# A minibinder for a DUF3886 domain-containing protein

The target was a DUF3886 domain-containing protein from Bacilli.

Target sequence: MTEKKTTDAQKRATQAYRERNREKTRKQSAKSAARTYINKYCELEDLHELKKLIEEREKELQGE

Starting binder sequence: SSKEEEKEAKKLLKVAEKRAKTAMKMAKDIDDDDPDLDFIKIMLAIVKIGIRKAKKTPDPKKALMILGVLKPILNPLEDLIEAKKKKKKKKKS

Computed backbone of the complex, before any changes:
Amino acid sequence: MTEKKTTDAQKRATQAYRERNREKTRKQSAKSAARTYINKYCELEDLHELKKLIEEREKELQGE
Amino acid sequence: SSKEEEKEAKKLLKVAEKRAKTAMKMAKDIDDDDPDLDFIKIMLAIVKIGIRKAKKTPDPKKALMILGVLKPILNPLEDLIEAKKKKKKKKKS
């Protein structure tokens, strides 16, 4: 199939859009599976470990 | 059979450990200001915790269930990390 009206800039824009959509889908899939693990298989000690990691990162972001 | 489940759990565990270690090494190359870096680090932490849990459980059925939930976390996570790594020299100031 020949591209007669599509410029190089349009090709790059289309590829960037598709890549952002794939990244969004990958993040949603990973988050959904992680929610299942947390809800069904995490125990309290595992949750404490995750909370500490999140809190440490929160402090880093707030370091200003 | 319990023996077959034990073999399968050990096999899948070794694979998950290798995949997680590789993903963590690749994630080190992601730019510190990448907006997905925190997400990736948390997802990898969840995978590491799950692998440890699957190693500790004496029940191979429970190990297989845990590994079955970790796989759909790892699959898209690996793809995301690999895409980020290929773009690490996209811009320099």

All structures and binding outcomes were computed predictions, not measurements.

## Trial 1: F39Y

Introducing F39Y into the binder decreased its predicted affinity for the target. Phe39, on binder helix 2, had rested against target Lys27 and Ala30, whereas the tyrosine variant could not be placed reliably. The added hydroxyl may have been hard to accommodate against a methyl group and the hydrocarbon stem of a lysine. The starting sequence remained the working design.

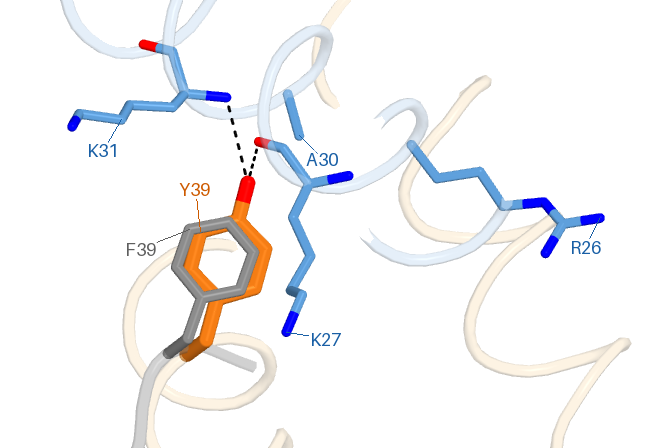
F39Y beside target Arg26, Lys27, Ala30 and Lys31, with the old side chain gray, the new one orange and target residues blue. These views use one predicted model apiece and draw its polar contacts as dashes; some don't hold up in repeat predictions, and the text doesn't count them.

## Trial 2: L70I

L70I was assessed, and the computed verdict was neutral. Both isomers only grazed target Tyr37 from binder helix 3, which probably made their branching unimportant. Elsewhere, binder Phe39 gained contact with target Lys31, while binder Ile66 and Val69 lost contact with target Tyr41 and Thr36, respectively. Leucine was retained.

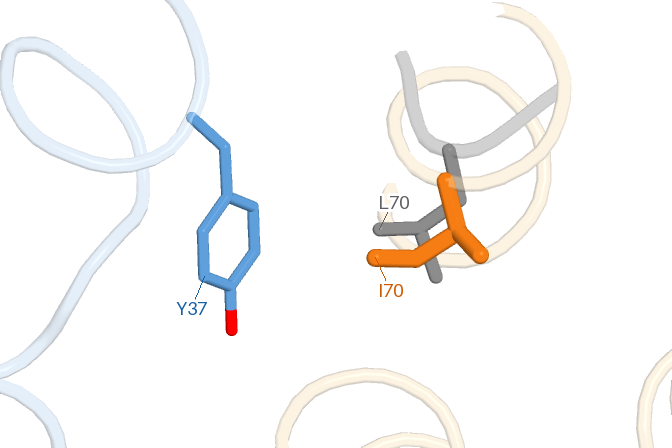
L70I beside target Tyr37.

## Trial 3: F39H/A45W

In silico, the F39H/A45W variant's affinity declined relative to the working design, and no dependable binding geometry emerged. Histidine put a smaller, more polar ring where binder Phe39 had met target Lys27 and Ala30. Tryptophan added bulk farther along helix 2, where Ala45 had brushed target Leu50 and Leu53. Either change could have been responsible, and both were dropped.

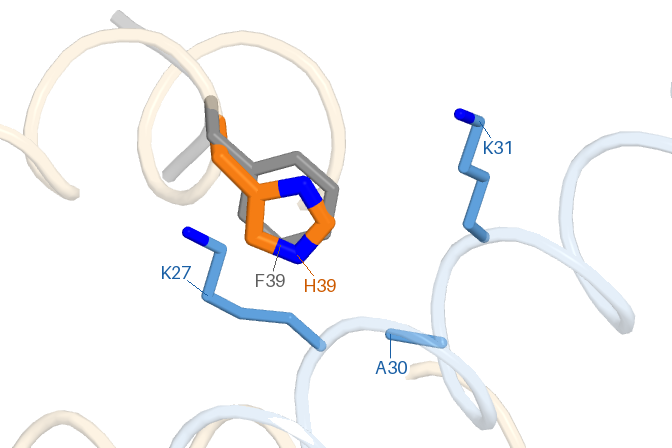
F39H beside target Lys27, Ala30 and Lys31.

## Trial 4: M43L

The binder was modified through M43L, and its predicted affinity fell. Met43 on helix 2 had covered target Ala30 and Ala34; with leucine, the arrangement of the complex was uncertain. Both side chains are hydrophobic, so shape was the likelier cause: flexible, unbranched methionine may have settled more easily over the two alanines. Methionine stayed.

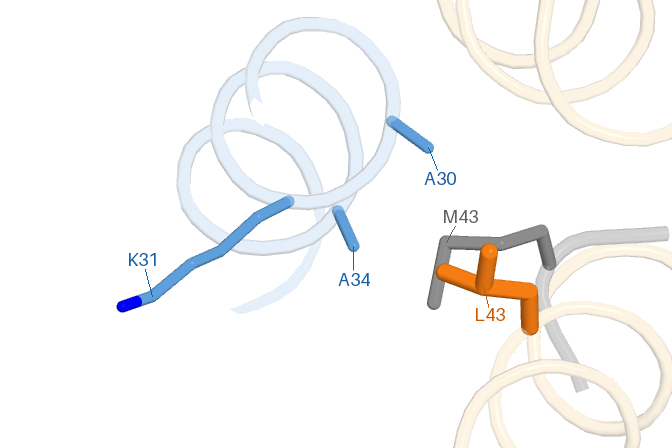
M43L beside target Ala30, Lys31 and Ala34.

## Trial 5: V69I/P76Q

Due to V69I/P76Q, the modelled interaction was undermined. On binder helix 3, Val69 had nestled against target Thr36, Tyr37 and Tyr41, and Pro76 against target Arg26, Ser29 and Ala30. Larger side chains may have crowded these sites, but the variant gave no trustworthy structure, and the two effects could not be separated. Neither mutation was kept.

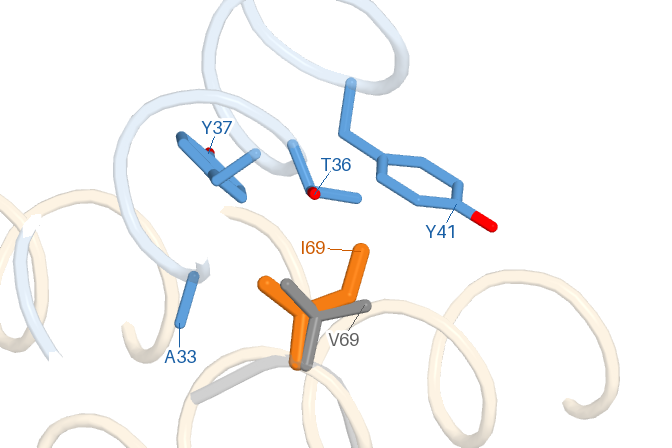
V69I beside target Ala33, Thr36, Tyr37 and Tyr41.

## Trial 6: F39Y/R52D

Introducing F39Y/R52D lowered the binder's expected affinity and left its placement unresolved. Arg52 on helix 2 had formed a salt bridge with target Glu49, which aspartate would tend to repel. However, F39Y had already been unfavorable alone, so the cost of the charge reversal remained unknown. The pair was discarded.

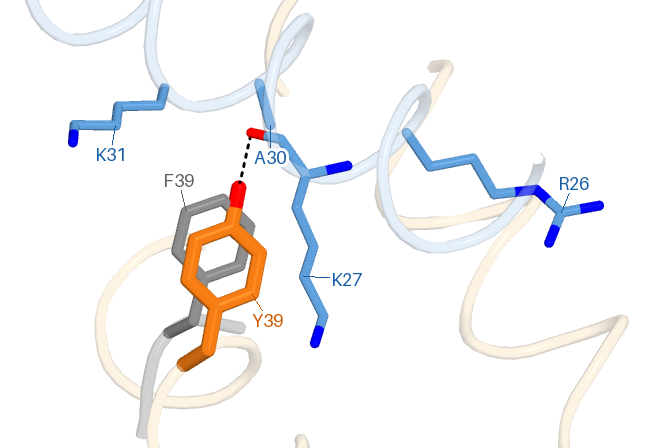
F39Y beside target Arg26, Lys27, Ala30 and Lys31.

## Trial 7: D38P/M43S

For D38P/M43S, the computed verdict was a loss, with no reliable model of the complex. Proline removed the carboxylate that had paired with target Arg57 and may have disturbed binder helix 2. Serine offered little to replace methionine's nonpolar contact with target Ala30 and Ala34. Either explanation was plausible, and the working design was unchanged.

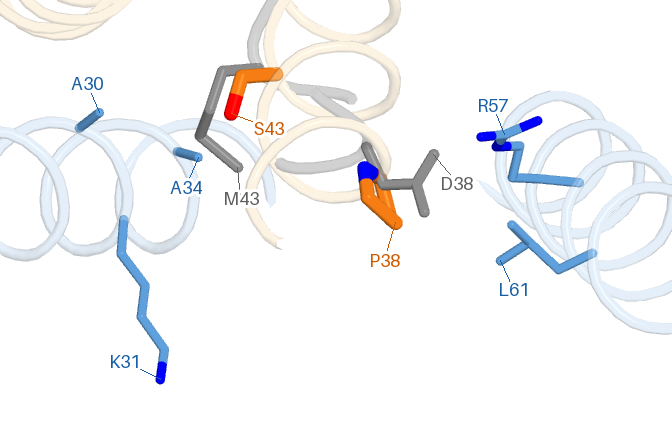
D38P/M43S with target Ala30, Lys31, Ala34, Arg57 and Leu61.

## Trial 8: D36N/M65Q

In silico, the D36N/M65Q variant's affinity improved over the working design. Asp36 on binder helix 2 had formed a salt bridge with target Lys27 but lay near the like charge of target Glu23. Neutral asparagine hydrogen-bonded to both. On helix 3, Gln65 leaned on target Tyr41 as methionine had, and elsewhere binder Phe39 gained contact with target Lys31. Relief of repulsion was one possible contribution, although the trial isolated neither mutation. Both were carried forward.

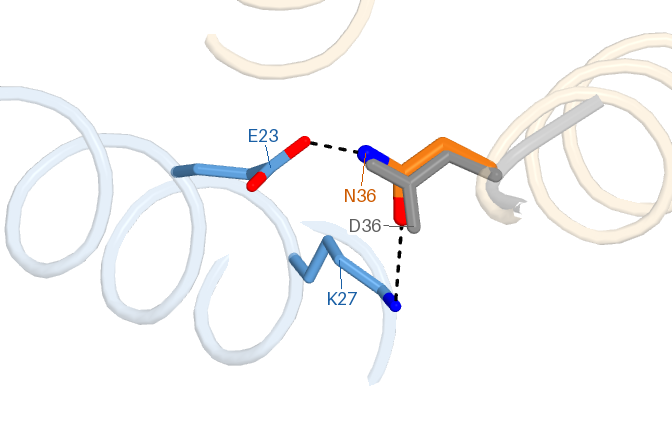
D36N beside target Glu23 and Lys27.

## Trial 9: Q65R

With Q65R, the binder's predicted affinity held steady. Arginine lay against target Tyr41, like glutamine and methionine before it. All three have methylene groups that can meet an aromatic ring, which suggested that the end of the side chain mattered little to this contact. Gln65 was retained.

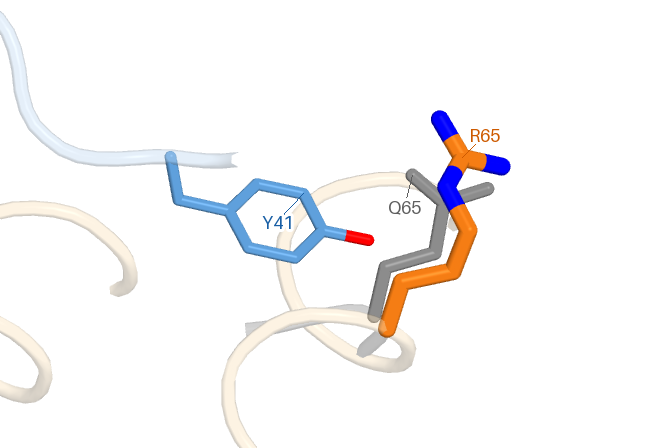
Q65R beside target Tyr41.

## Trial 10: I49R/K84H

Owing to I49R/K84H, the modelled interaction was weakened. Ile49 on binder helix 2 had fitted against target Asp46, Glu49 and Leu50. Arginine gave up Leu50 while forming salt bridges with target Glu45 and Asp46 and a backbone-mediated hydrogen bond with target Tyr37. On helix 3, His84 lost lysine's salt bridge to target Glu23.

Among other shifts, binder Arg52 lost its pairing with target Glu49. The new polar contacts apparently did not repay what was surrendered, and both mutations were rejected.

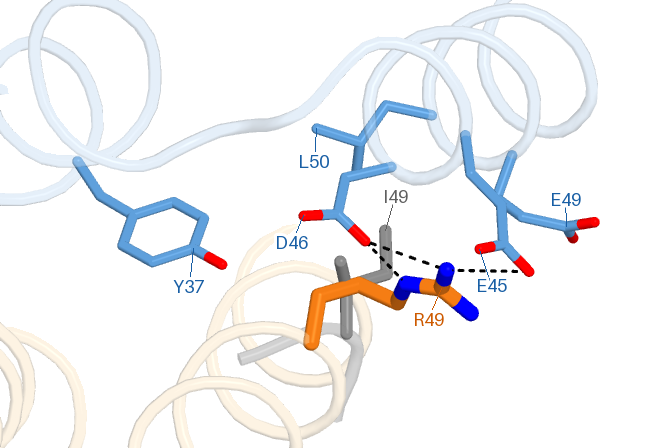
I49R beside target Tyr37, Glu45, Asp46, Glu49 and Leu50.

## Trial 11: P72N/D79P

Introducing P72N/D79P into binder helix 3 increased the predicted affinity. Pro72 had sat against target Ala33, whereas asparagine only skimmed target Ser29 and Ala33. Pro79 preserved aspartate's contact with target Arg26. These contacts did not explain the gain, though relocating a proline may have altered how the helix bent. Both mutations entered the working design.

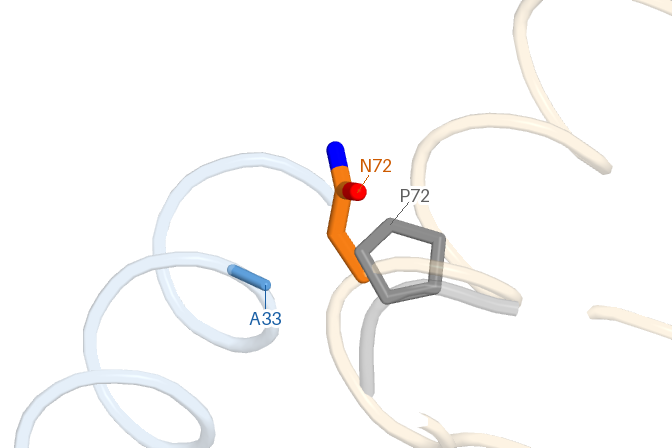
P72N beside target Ala33.

## Trial 12: K53R

K53R was evaluated, and the computed verdict was a gain. In the working design, Lys53 on helix 2 had formed a salt bridge with target Glu43. Arginine still touched that residue but paired with target Glu45 and Asp46. Its broad guanidinium group probably suited this acidic cluster because it can engage neighboring carboxylates at once. The mutation was kept.

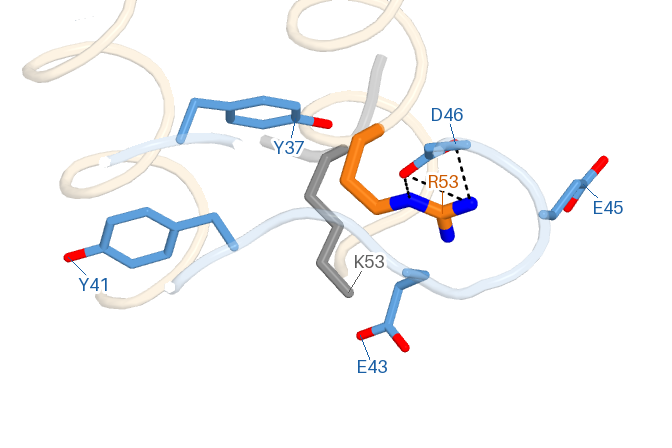
K53R beside target Tyr37, Tyr41, Glu43, Glu45 and Asp46.

## Trial 13: N36T/G50Q

In silico, the N36T/G50Q variant's affinity fell far below that of the working design, and its binding mode was uncertain. On binder helix 2, threonine may have been too short to reproduce asparagine's hydrogen bonds to target Glu23 and Lys27. Glutamine may have lacked room where Gly50 had lightly touched target Tyr37. The causes were not separated, and both mutations were dropped.

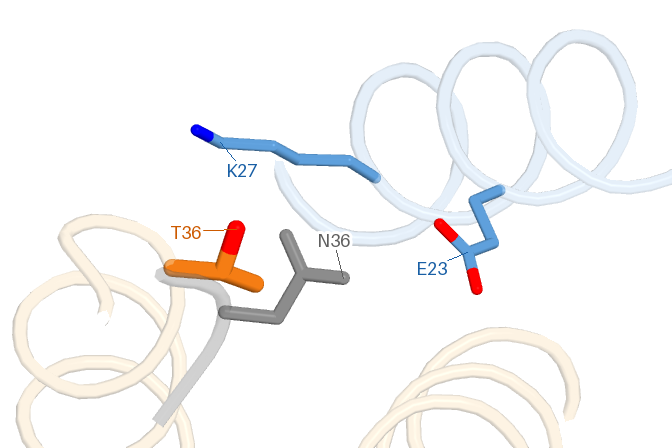
N36T beside target Glu23 and Lys27.

## Trial 14: N36D

The binder was modified through N36D, and its expected affinity stayed about level. The reversion restored both the salt bridge to target Lys27 and the proximity to negatively charged target Glu23, effects that may have offset each other. Although the background had since changed, this cautioned against crediting asparagine alone for the gain in trial 8. Asn36 stayed.

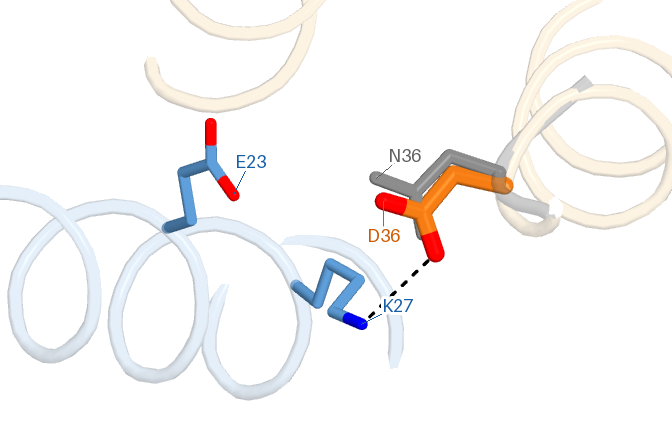
N36D beside target Glu23 and Lys27.

## Trial 15: I51A/K87R

Under I51A/K87R, the modelled interaction was essentially undisturbed. Position 51 on binder helix 2 made no lasting target contact with either side chain. On helix 3, Arg87 just reached target Glu23, where lysine had lacked a consistent partner. Both sites seemed peripheral to recognition, and neither mutation was adopted.

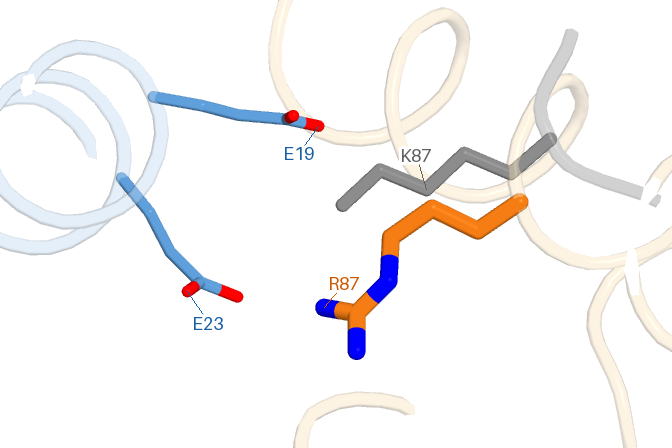
K87R with target Glu19 and Glu23.

## Trial 16: I73L/P76K

Introducing I73L/P76K into binder helix 3 reduced the predicted affinity. Leu73 kept isoleucine's contacts with target Ala33 and Ala34 and added Ala30, which binder Met43 ceased to touch. Lys76 retained target Ser29 and Ala30 but lost proline's contact with target Arg26. Displacement of the methionine or repulsion between lysine and arginine could have contributed. The pair was set aside.

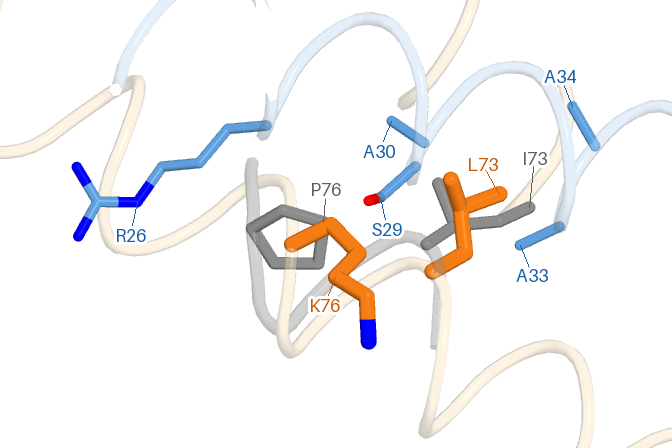
I73L/P76K beside target Arg26, Ser29, Ala30, Ala33 and Ala34.

## Trial 17: V69T

For V69T, the computed verdict was neutral. Threonine on binder helix 3 maintained contact with target Thr36 and Tyr37 but not Tyr41. Its close resemblance to valine in size and branching probably preserved enough of the fit despite the hydroxyl. Valine was retained.

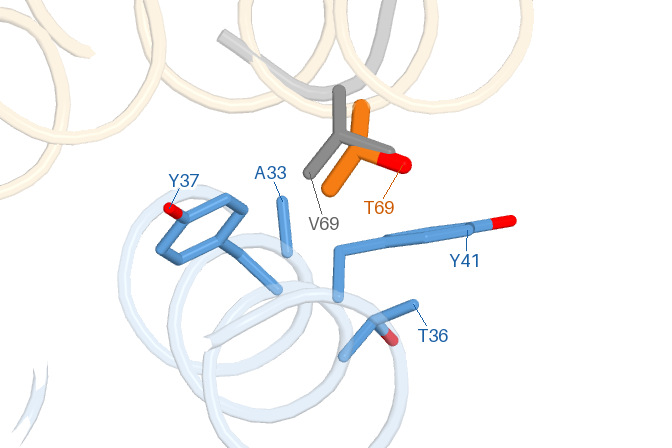
V69T beside target Ala33, Thr36, Tyr37 and Tyr41.

## Trial 18: D32P

In silico, the D32P variant's affinity was on par with the working design. Neither residue engaged the target steadily from this binder loop, which apparently tolerated both the lost charge and a more constrained backbone. The mutation was not kept.

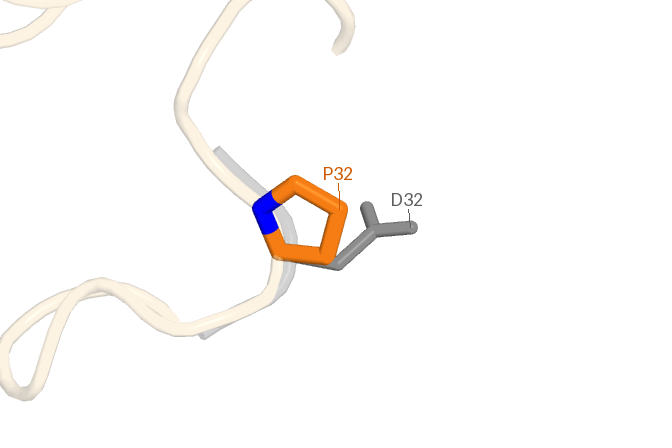
D32P, with no target residue near enough to be drawn.

## The final design: D36N/K53R/M65Q/P72N/D79P

The best design was the one reached in trial 12. Its predicted binding was far better than that of the starting binder, and its interface was modelled with confidence.

Final binder sequence: SSKEEEKEAKKLLKVAEKRAKTAMKMAKDIDDDDPNLDFIKIMLAIVKIGIRRAKKTPDPKKALQILGVLKNILNPLEPLIEAKKKKKKKKKS

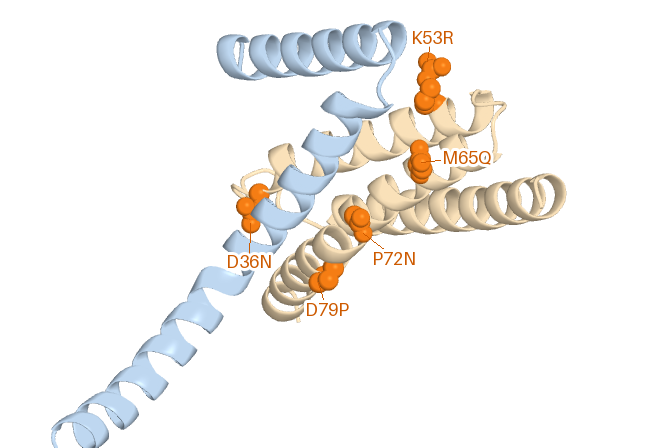
The final complex, with the target pale blue, the binder pale orange and the side chains that differ from the start as orange spheres.

## What this target wants from a binder

The predictions favored a closely fitted nonpolar center. Binder Phe39, Met43, Ile46 and Ile73 together covered target Ala30, Ala33 and Ala34, with Ile49 against target Leu50 and Pro76 near target Arg26. Around target Tyr37 and Tyr41, binder Ile66 supplied further packing, position 69 accepted compact valine or threonine, and position 65 accepted glutamine or arginine.

At the edges, the models favored complementary charge. The clearest case was arginine at binder position 53, facing target Glu45 and Asp46. Binder Arg52, Lys56 and Lys84 also met acidic residues, and binder Asp38 met target Arg57. Position 36 took either asparagine or aspartate, while the gains from D36N/M65Q and P72N/D79P were established only for the pairs.

The predictions argued against even conservative changes at two central positions, namely tyrosine at 39 and leucine at 43. They also disfavored combinations that added bulk at binder positions 45, 50 or 76, replaced Ile49 with arginine, or removed the salt bridges at 38, 52 or 84, although none of those changes was tested alone.